Designing a minibinder against a PepSY domain-containing protein

The target was a PepSY domain-containing protein from Paracoccus yeei, and the sequence used may cover only one domain of it. Its site spanned a helix, a loop and neighboring strands, mixing acidic side chains with small or nonpolar ones.

Target sequence: MKRILLASTLIAFGAPAFADTDPTADQVAKIDEALAAMTCEVDADNIDVENDGSFDLDDVICADGQYDIKLNADFTEKERRKE

The starting design was a minibinder of 94 residues: QRITERVPPPRLDDLDKPVIFSVEFVERVDDRPRVRTVLLRWERDGDRLVARARAFVRDANSPTPTIARGPFTLVVGGRTETLPGGRRTLTFVQ

Backbone model:
Amino acid sequence: MKRILLASTLIAFGAPAFADTDPTADQVAKIDEALAAMTCEVDADNIDVENDGSFDLDDVICADGQYDIKLNADFTEKERRKE
Amino acid sequence: QRITERVPPPRLDDLDKPVIFSVEFVERVDDRPRVRTVLLRWERDGDRLVARARAFVRDANSPTPTIARGPFTLVVGGRTETLPGGRRTLTFVQ
């Protein structure tokens, strides 16, 4: 029988060392849509996830300027600050 | 029917800080008018001019834009650029 079949060596998928502040791809997509409704965009690298599930967005580009924006965990705007 | 907008690039000497342009134009999809907005963030990278472009679309009678899906064409500084999926970085050498 084939030894390469050590499929049993399904390791714990080497639990990726998530940076606790990085958003998931689903969160990025939802943030992108929430910002699109305001004609804004953000680089995914500028998204931090807070302990309470809220989001800090740095260098958000909107039609009227650049902002720091905080979103609630449900992707509604909590506050914004123009840079 | 598609309408191509011409977007003049800024001069490198004018880019002490990033500059944001917003361009709107109307396109027709299946004989329905839609408003497309292209957001361009210009910045200098050495002697290169870089723009990050993001496109949004709304039905002409809807106030809420969404992320533009699929490619569209924009003429930037005389160059025809295709923006896939609503986001693209464009690089120009001055």
């Amino acid at each position: 029988m084939k030894r390469i079949l050590l499929a049993s060596t399904l390791i714990a998928f080497g639990a990726p060392a998530f940076a606790d502040t990085d958003p998931t791809a689903d969160q990025v997509a939802k943030i992108d849509e929430a910002l699109a409704a305001m004609t804004c965009e953000v680089d995914a690298d500028n998204i931090d996830v807070e302990n309470d599930g809220s989001f800090d967005l740095d260098d958000v580009i909107c039609a009227d300027g650049q902002y720091d924006i905080k979103l609630n965990a449900d992707f509604t705007e909590k506050e914004r600050r123009k840079e | 029917q598609r309408i191509t907008e011409r977007v003049p690039p800024p001069r490198l000497d004018d880019l002490d800080k990033p500059v944001i342009f917003s361009v709107e134009f109307v396109e027709r999809v299946d004989d329905r008018p839609r408003v497309r907005t292209v957001l361009l963030r210009w910045e200098r990278d050495g002697d290169r001019l870089v723009a990050r472009a993001r496109a949004f679309v709304r039905d002409a009678n809807s106030p809420t834009p969404t992320i533009a899906r699929g490619p569209f064409t924009l003429v930037v500084g005389g160059r025809t650029e295709t923006l896939p999926g609503g986001r693209r970085t464009l690089t120009f050498v001055q």

All structures here were computed, and every effect on binding was a model's judgment of the interface, not a measurement.

At the start, binder Ile20, Ser22, Leu39 and Arg41 lay against the target's Ile61 to Gly65 stretch, while binder Phe56 covered target Ala36, Thr39 and Cys40. A binder loop running from Thr64 to Arg69 followed the target helix. Binder Arg52, Arg54, Arg69 and Arg87 formed salt bridges with the target's acidic residues. A script chose the edits, all in the binder, and each mutant was built on and compared with the best design so far.

Introducing Ile67Pro + Arg87Asp gave a large decline in predicted binding, and the model could not place the binder reliably. Loop residue Ile67 had rested on target Asp32, Glu33 and Ala36. Arg87, on a strand, had formed salt bridges with target Asp32 and Glu41 and a hydrogen bond to the backbone of Val42. An aspartate facing those acids could be repelled, although this mutant alone could not separate the two edits.

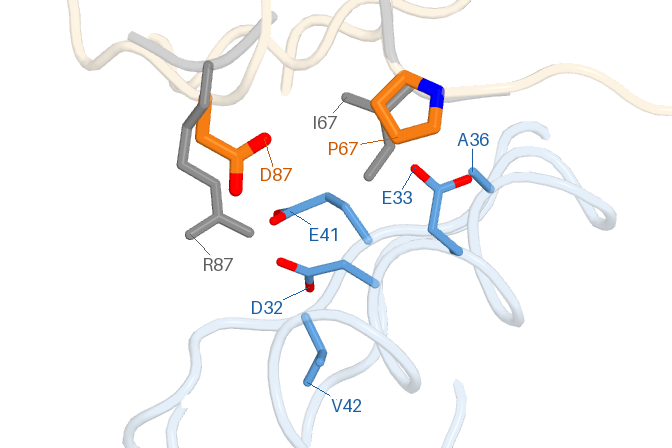
Ile67Pro + Arg87Asp laid onto the earlier pose near target Asp32, Glu33, Ala36, Glu41 and Val42, with old side chains gray, new ones orange and target residues blue. Only one of the repeated predictions is pictured each time, with dashes for its possible hydrogen bonds; a bond that most other predictions lack is treated as absent in the text.

Binding-wise, the Ile20Gln + Arg54Gly mutant was predicted to be severely impaired, and no dependable complex emerged. Both positions lay on binder strands, Ile20 touching target Ile61 and Gly65, and Arg54 pairing with target Glu41. Glutamine brought a polar amide to a nonpolar contact, while glycine removed a charge and may have loosened its strand. Either could have been responsible.

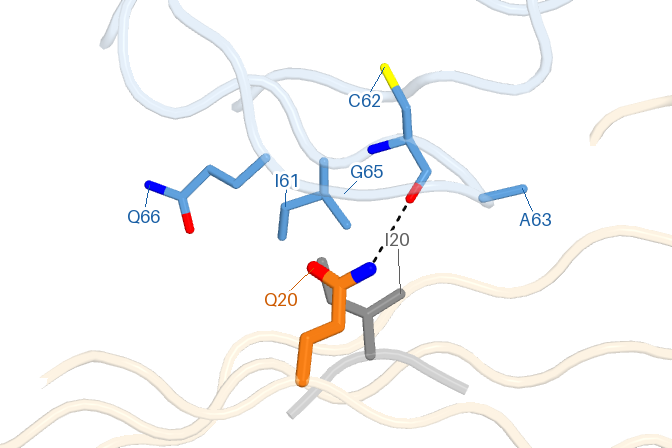
Ile20Gln beside target Ile61, Cys62, Ala63, Gly65 and Gln66.

Applied to the starting design, Arg54His + Pro65Leu strongly disfavored predicted binding, again leaving the binder's position uncertain. Histidine is shorter than arginine and mostly neutral, a poor substitute in the salt bridge to target Glu41. Leucine also replaced a rigid loop proline that had touched target Ala37, so the loss could not be assigned to position 54 alone.

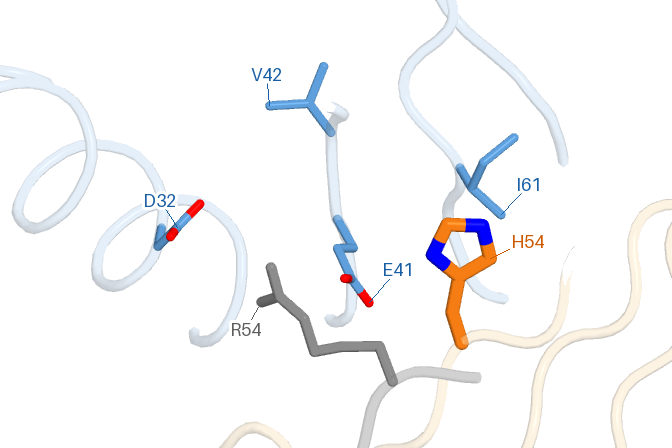
Arg54His near target Asp32, Glu41, Val42 and Ile61.

With Ile20Leu came a decline in predicted binding. The leucine kept the contacts with target Ile61 and Gly65 and even reached Gln66, so the contacts did not explain the result. Isoleucine branches at its beta carbon and suits strands well, and that shape may have mattered more than extra reach.

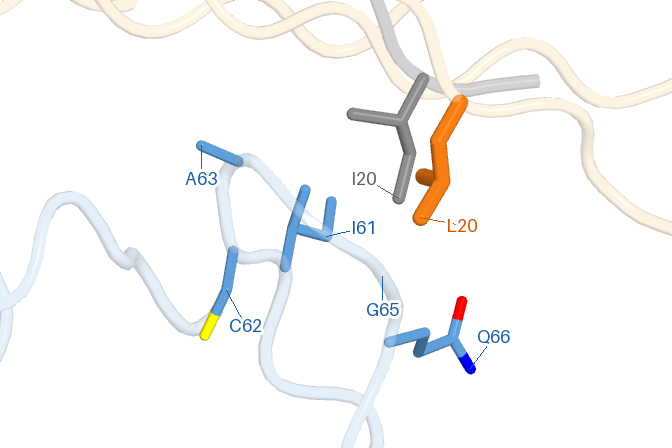
Ile20Leu beside target Ile61, Gly65 and Gln66.

The Val23Phe mutant was about unchanged in predicted binding. Neither side chain at this strand position made lasting contact with the target, so the added ring had no evident partner. The starting design remained the best so far.

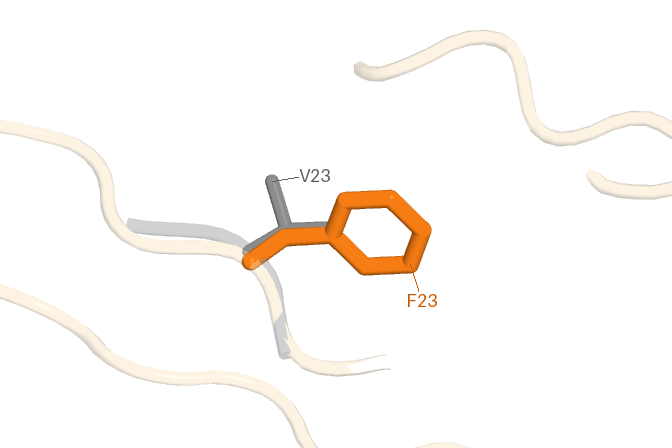
Val23Phe, with no target residue close enough to be drawn.

On its own, Ile67Pro favored predicted binding. Proline touched the same target residues as isoleucine, Asp32, Glu33 and Ala36, but the binder shifted and its Arg87 lost the hydrogen bond to target Val42. The compact ring may have stiffened the loop in a shape suited to the helix. The result also pointed to Arg87Asp as the harmful edit in the earlier pair. Ile67Pro was carried forward.

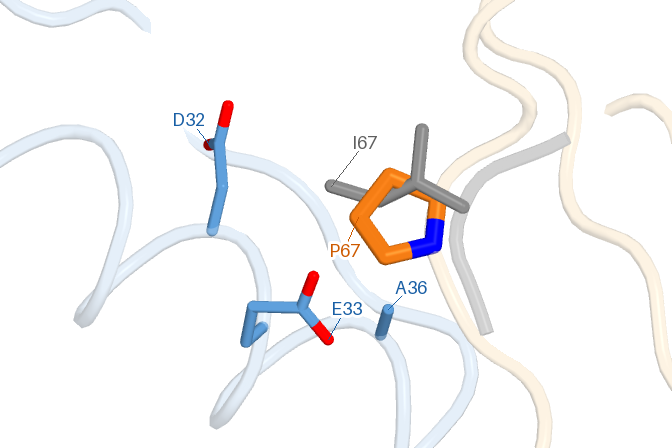
Ile67Pro against target Asp32, Glu33 and Ala36.

Introducing Ile20Leu into this new background produced a steep fall in predicted binding. Where isoleucine had met target Ile61 and Gly65, there was now no trustworthy arrangement to inspect. Since the two side chains are equal in size and similarly hydrophobic, shape again seemed the likely issue.

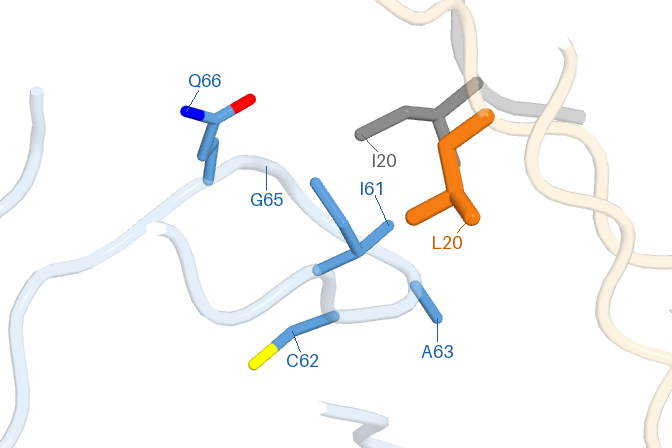
Ile20Leu near target Ile61, Cys62, Ala63, Gly65 and Gln66.

In predicted binding, the Leu39Gly mutant was badly impaired, and the model found no convincing placement for it. From its strand, binder Leu39 had spanned target Thr39, Ile61, Cys62 and Ala63. Glycine has no side chain to cover that surface, so the edit probably hollowed out a central nonpolar contact.

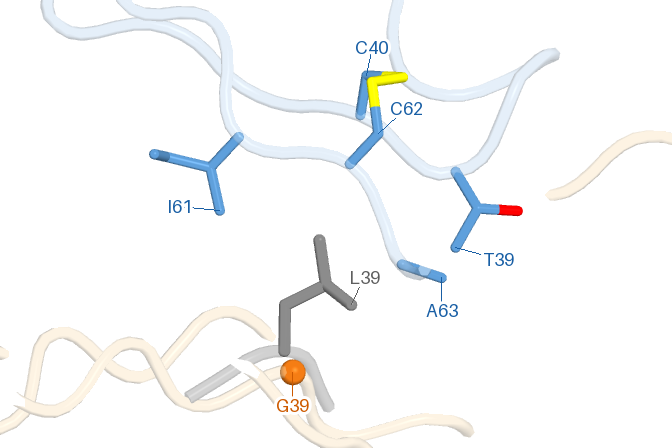
Leu39Gly laid onto the earlier pose, near target Thr39, Cys40, Ile61, Cys62 and Ala63.

Applied to the best design so far, Thr66His favored predicted binding. The loop threonine had only grazed target Glu33 and Ala36, whereas histidine formed a hydrogen bond to Glu33, plausibly because its longer side chain could reach the carboxylate. Elsewhere, binder Arg54 regained its salt bridge with target Glu41, and binder Arg87 lost the one with Asp32. Thr66His was kept alongside Ile67Pro.

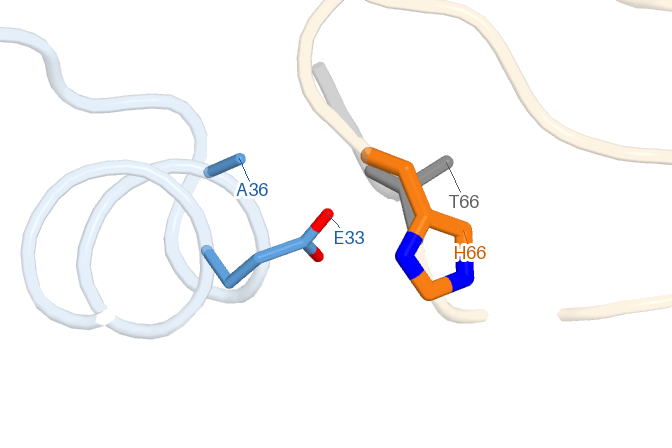
Thr66His beside target Glu33 and Ala36.

Introducing Ile20Met + Phe56Leu lowered predicted binding. Methionine preserved the contacts with target Ile61 and Gly65. Leucine at strand position 56 still touched target Ala36 and Thr39 but no longer Cys40. Binder Leu39 picked up Cys40 while losing target Ile61 and Cys62. The smaller residue at 56 may have drawn its neighbor away from the target strand, though the methionine could also have contributed.

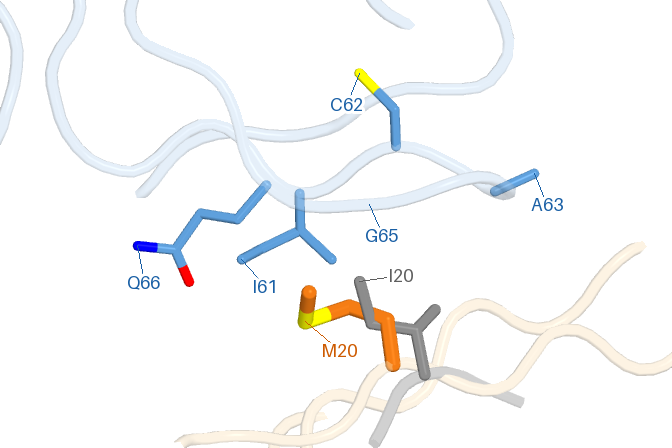
Ile20Met beside target Ile61, Cys62, Ala63, Gly65 and Gln66.

Binding-wise, the Arg87Met mutant was modelled as impaired. By this stage the arginine only brushed target Asp32, Glu41 and Val42, and methionine had similarly faint contact with Glu41 and Asp43. Binder Leu39 also lost target Thr39. A positive charge can attract an acidic surface without a steady salt bridge, which would fit both this result and the earlier one with aspartate.

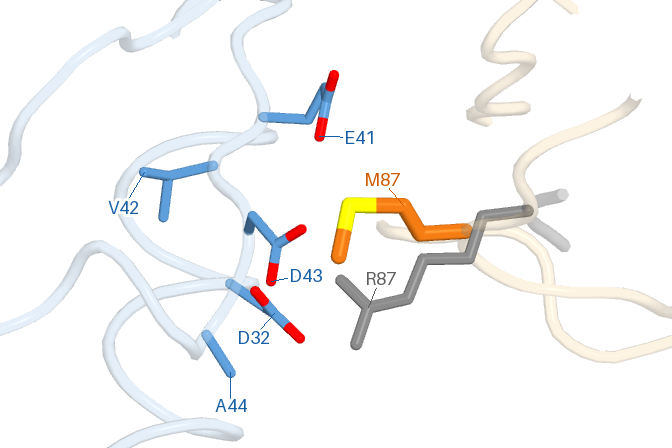
Arg87Met near target Asp32, Glu41, Val42 and Asp43.

Applied to the best design so far, Leu39His heavily disfavored predicted binding. Histidine kept target Thr39, touched Ala36 and hydrogen-bonded to Glu41, but gave up Ile61, Cys62 and Ala63. The binder moved, breaking the hydrogen bond from its Arg41 to target Gln66 and the salt bridge from its Arg52 to target Asp43. As with glycine, the likely problem was the loss of a nonpolar anchor, for which a new hydrogen bond did not compensate.

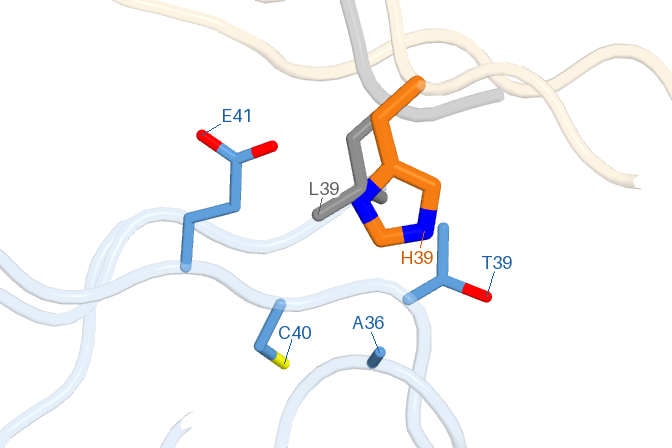
Leu39His with the old binder laid onto the new pose, near target Ala36, Thr39, Cys40 and Glu41.

Introducing Phe21Trp + Pro71Thr brought an improvement in predicted binding. Neither strand position 21 nor loop position 71 made steady contact with the target, before or after, so the contacts offered no explanation. An effect on the binder's own fold was possible, but neither edit could be credited alone. Both were carried forward.

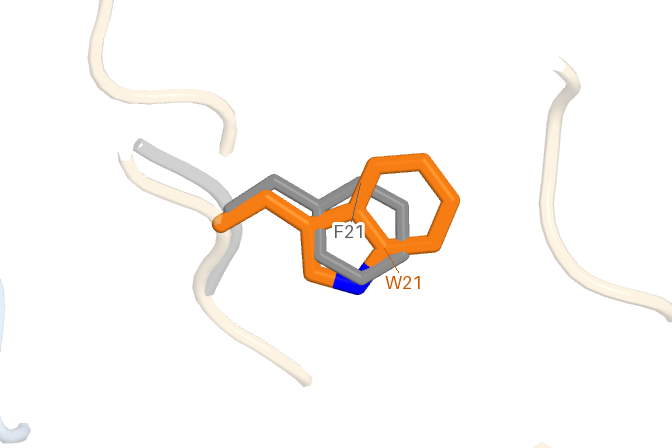
Phe21Trp, with no target residue near enough to be drawn.

The Ile3Val + Ile20Leu mutant was predicted to bind far more weakly. Loop position 3 had no lasting target contact in either form. Ile20 had touched target Ile61, Gly65 and Gln66, whereas leucine met Cys40, Ile61 and Cys62 in a shifted complex. Binder Ser22 lost target Ala63, and binder Leu39 lost target Thr39 and Ile61. Earlier results made the leucine the likelier cause, without clearing the valine.

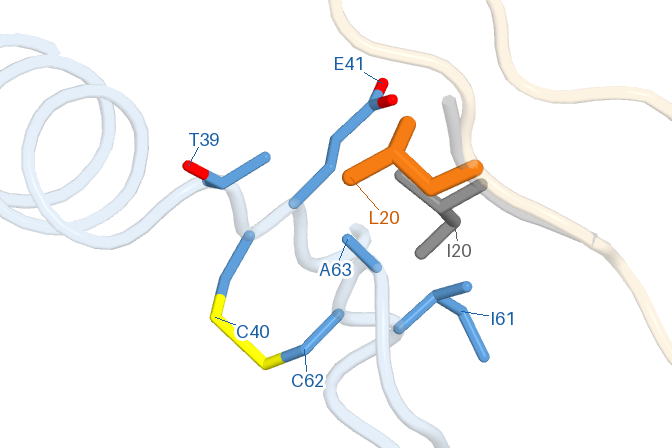
Ile20Leu with the old binder laid onto the new pose, near target Cys40, Ile61 and Cys62.

Applied to the best design so far, Phe56Trp sharply disfavored predicted binding, and the complex could not be modelled with confidence. Phenylalanine had lain over target Ala36, Thr39 and Cys40, where tryptophan's larger double ring may not have fitted. Together with the leucine mutant, this suggested a narrow preference for size and shape.

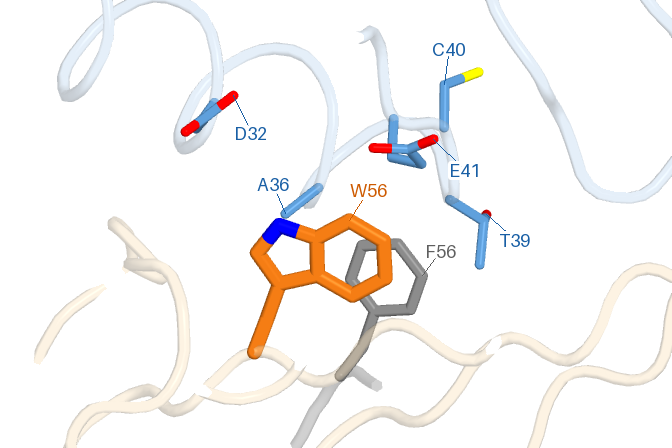
Phe56Trp near target Asp32, Ala36, Thr39, Cys40 and Glu41.

Introducing Arg41Val + Thr64Ile caused a large drop in predicted binding. Valine, on a binder strand, still touched target Ile61 but could not make arginine's hydrogen bond to Gln66. Isoleucine in the loop kept threonine's contact with target Ala37. Binder Arg52 lost its salt bridge to target Asp43, although binder Arg87 gained one to Glu41. The lost polar links were a plausible cause, but the edits were not tested separately.

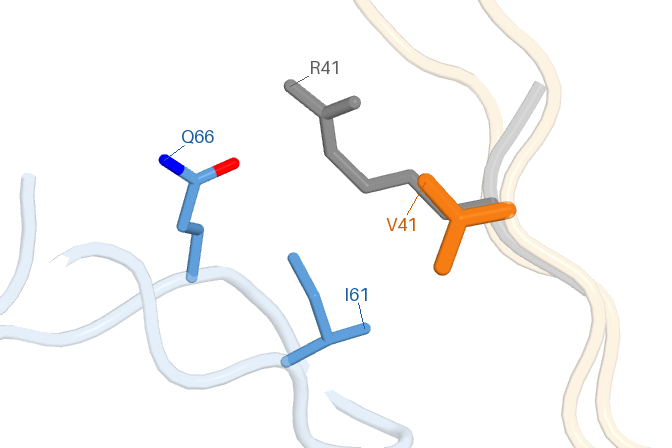
Arg41Val beside target Ile61 and Gln66.

Binding-wise, the Pro67Tyr mutant was computed to be greatly impaired. Tyrosine kept target Asp32 and Ala36, reached Glu41 and hydrogen-bonded to the backbone of Cys40, but it left Glu33. The binder shifted, and its His66 and Arg69 both lost their bonds to target Glu33. The bulky ring probably displaced the loop from the helix, where isoleucine had fitted and proline had done better.

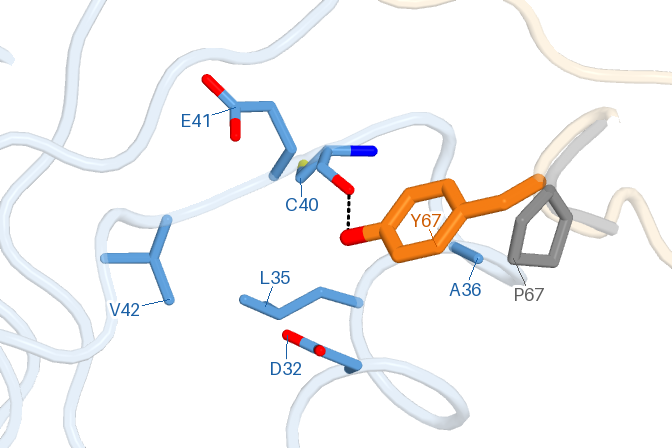
Pro67Tyr with the old binder laid onto the new pose, near target Asp32, Ala36, Cys40 and Glu41.

Applied alone to the best design so far, Ile20Leu disfavored predicted binding. Leucine traded target Gly65 and Gln66 for Cys40, Glu41 and Cys62 while keeping Ile61. Once more, binder Ser22 lost target Ala63 and binder Leu39 lost target Thr39 and Ile61, so this displacement did not require Ile3Val. Isoleucine's shape apparently helped hold the binder in register.

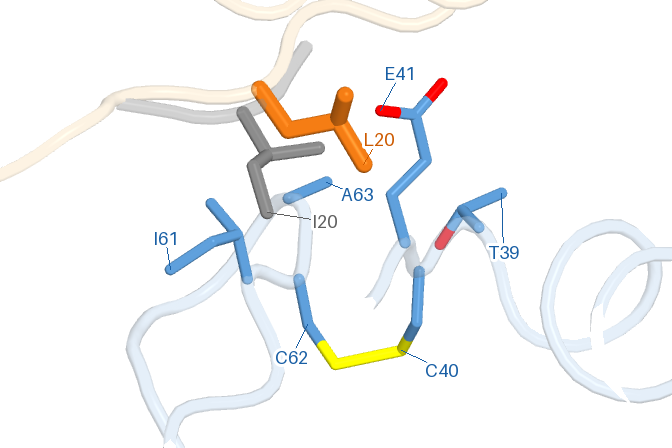
Ile20Leu with the old binder laid onto the new pose, near target Cys40, Glu41, Ile61 and Cys62.

The best design overall carried Phe21Trp + Thr66His + Ile67Pro + Pro71Thr. Its predicted binding was far better than that of the start, and its interface was modelled with confidence.

Final sequence: QRITERVPPPRLDDLDKPVIWSVEFVERVDDRPRVRTVLLRWERDGDRLVARARAFVRDANSPTPHPARGTFTLVVGGRTETLPGGRRTLTFVQ

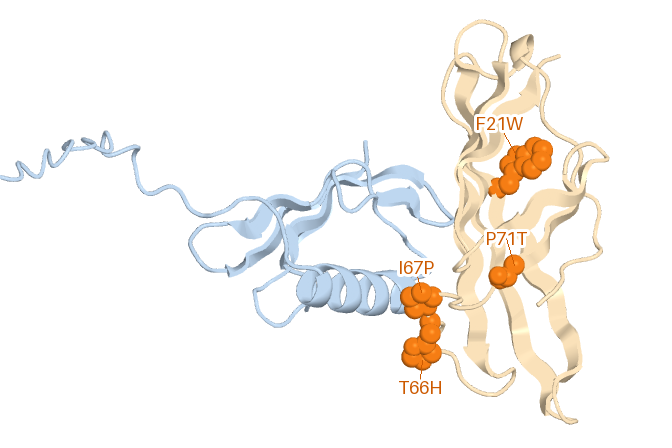
The final complex, with the target pale blue, the binder pale orange and the side chains that differ from the start as orange spheres.

The predictions favored a closely fitted nonpolar center on the binder: beta-branched Ile20 against target Ile61, Gly65 and Gln66, aliphatic Leu39 across target Thr39 and Ile61 to Ala63, and Phe56 over target Ala36, Thr39 and Cys40. Along the target helix, they favored a compact, rigid proline at binder position 67 and a histidine at 66 able to reach target Glu33. Binder Trp21 and Thr71 helped as a pair, for reasons unknown.

Around that center, the favored design kept its arginines: Arg52 for target Glu41 and Asp43, Arg54 for Glu41, Arg69 for Glu33, Arg87 for Asp32 and Arg41 for Gln66, though only Arg87 was tested by a single edit. The predictions argued against removing or reversing those charges, placing glycine or histidine at binder position 39, adding bulk at 56 or 67, and treating leucine as interchangeable with isoleucine at 20.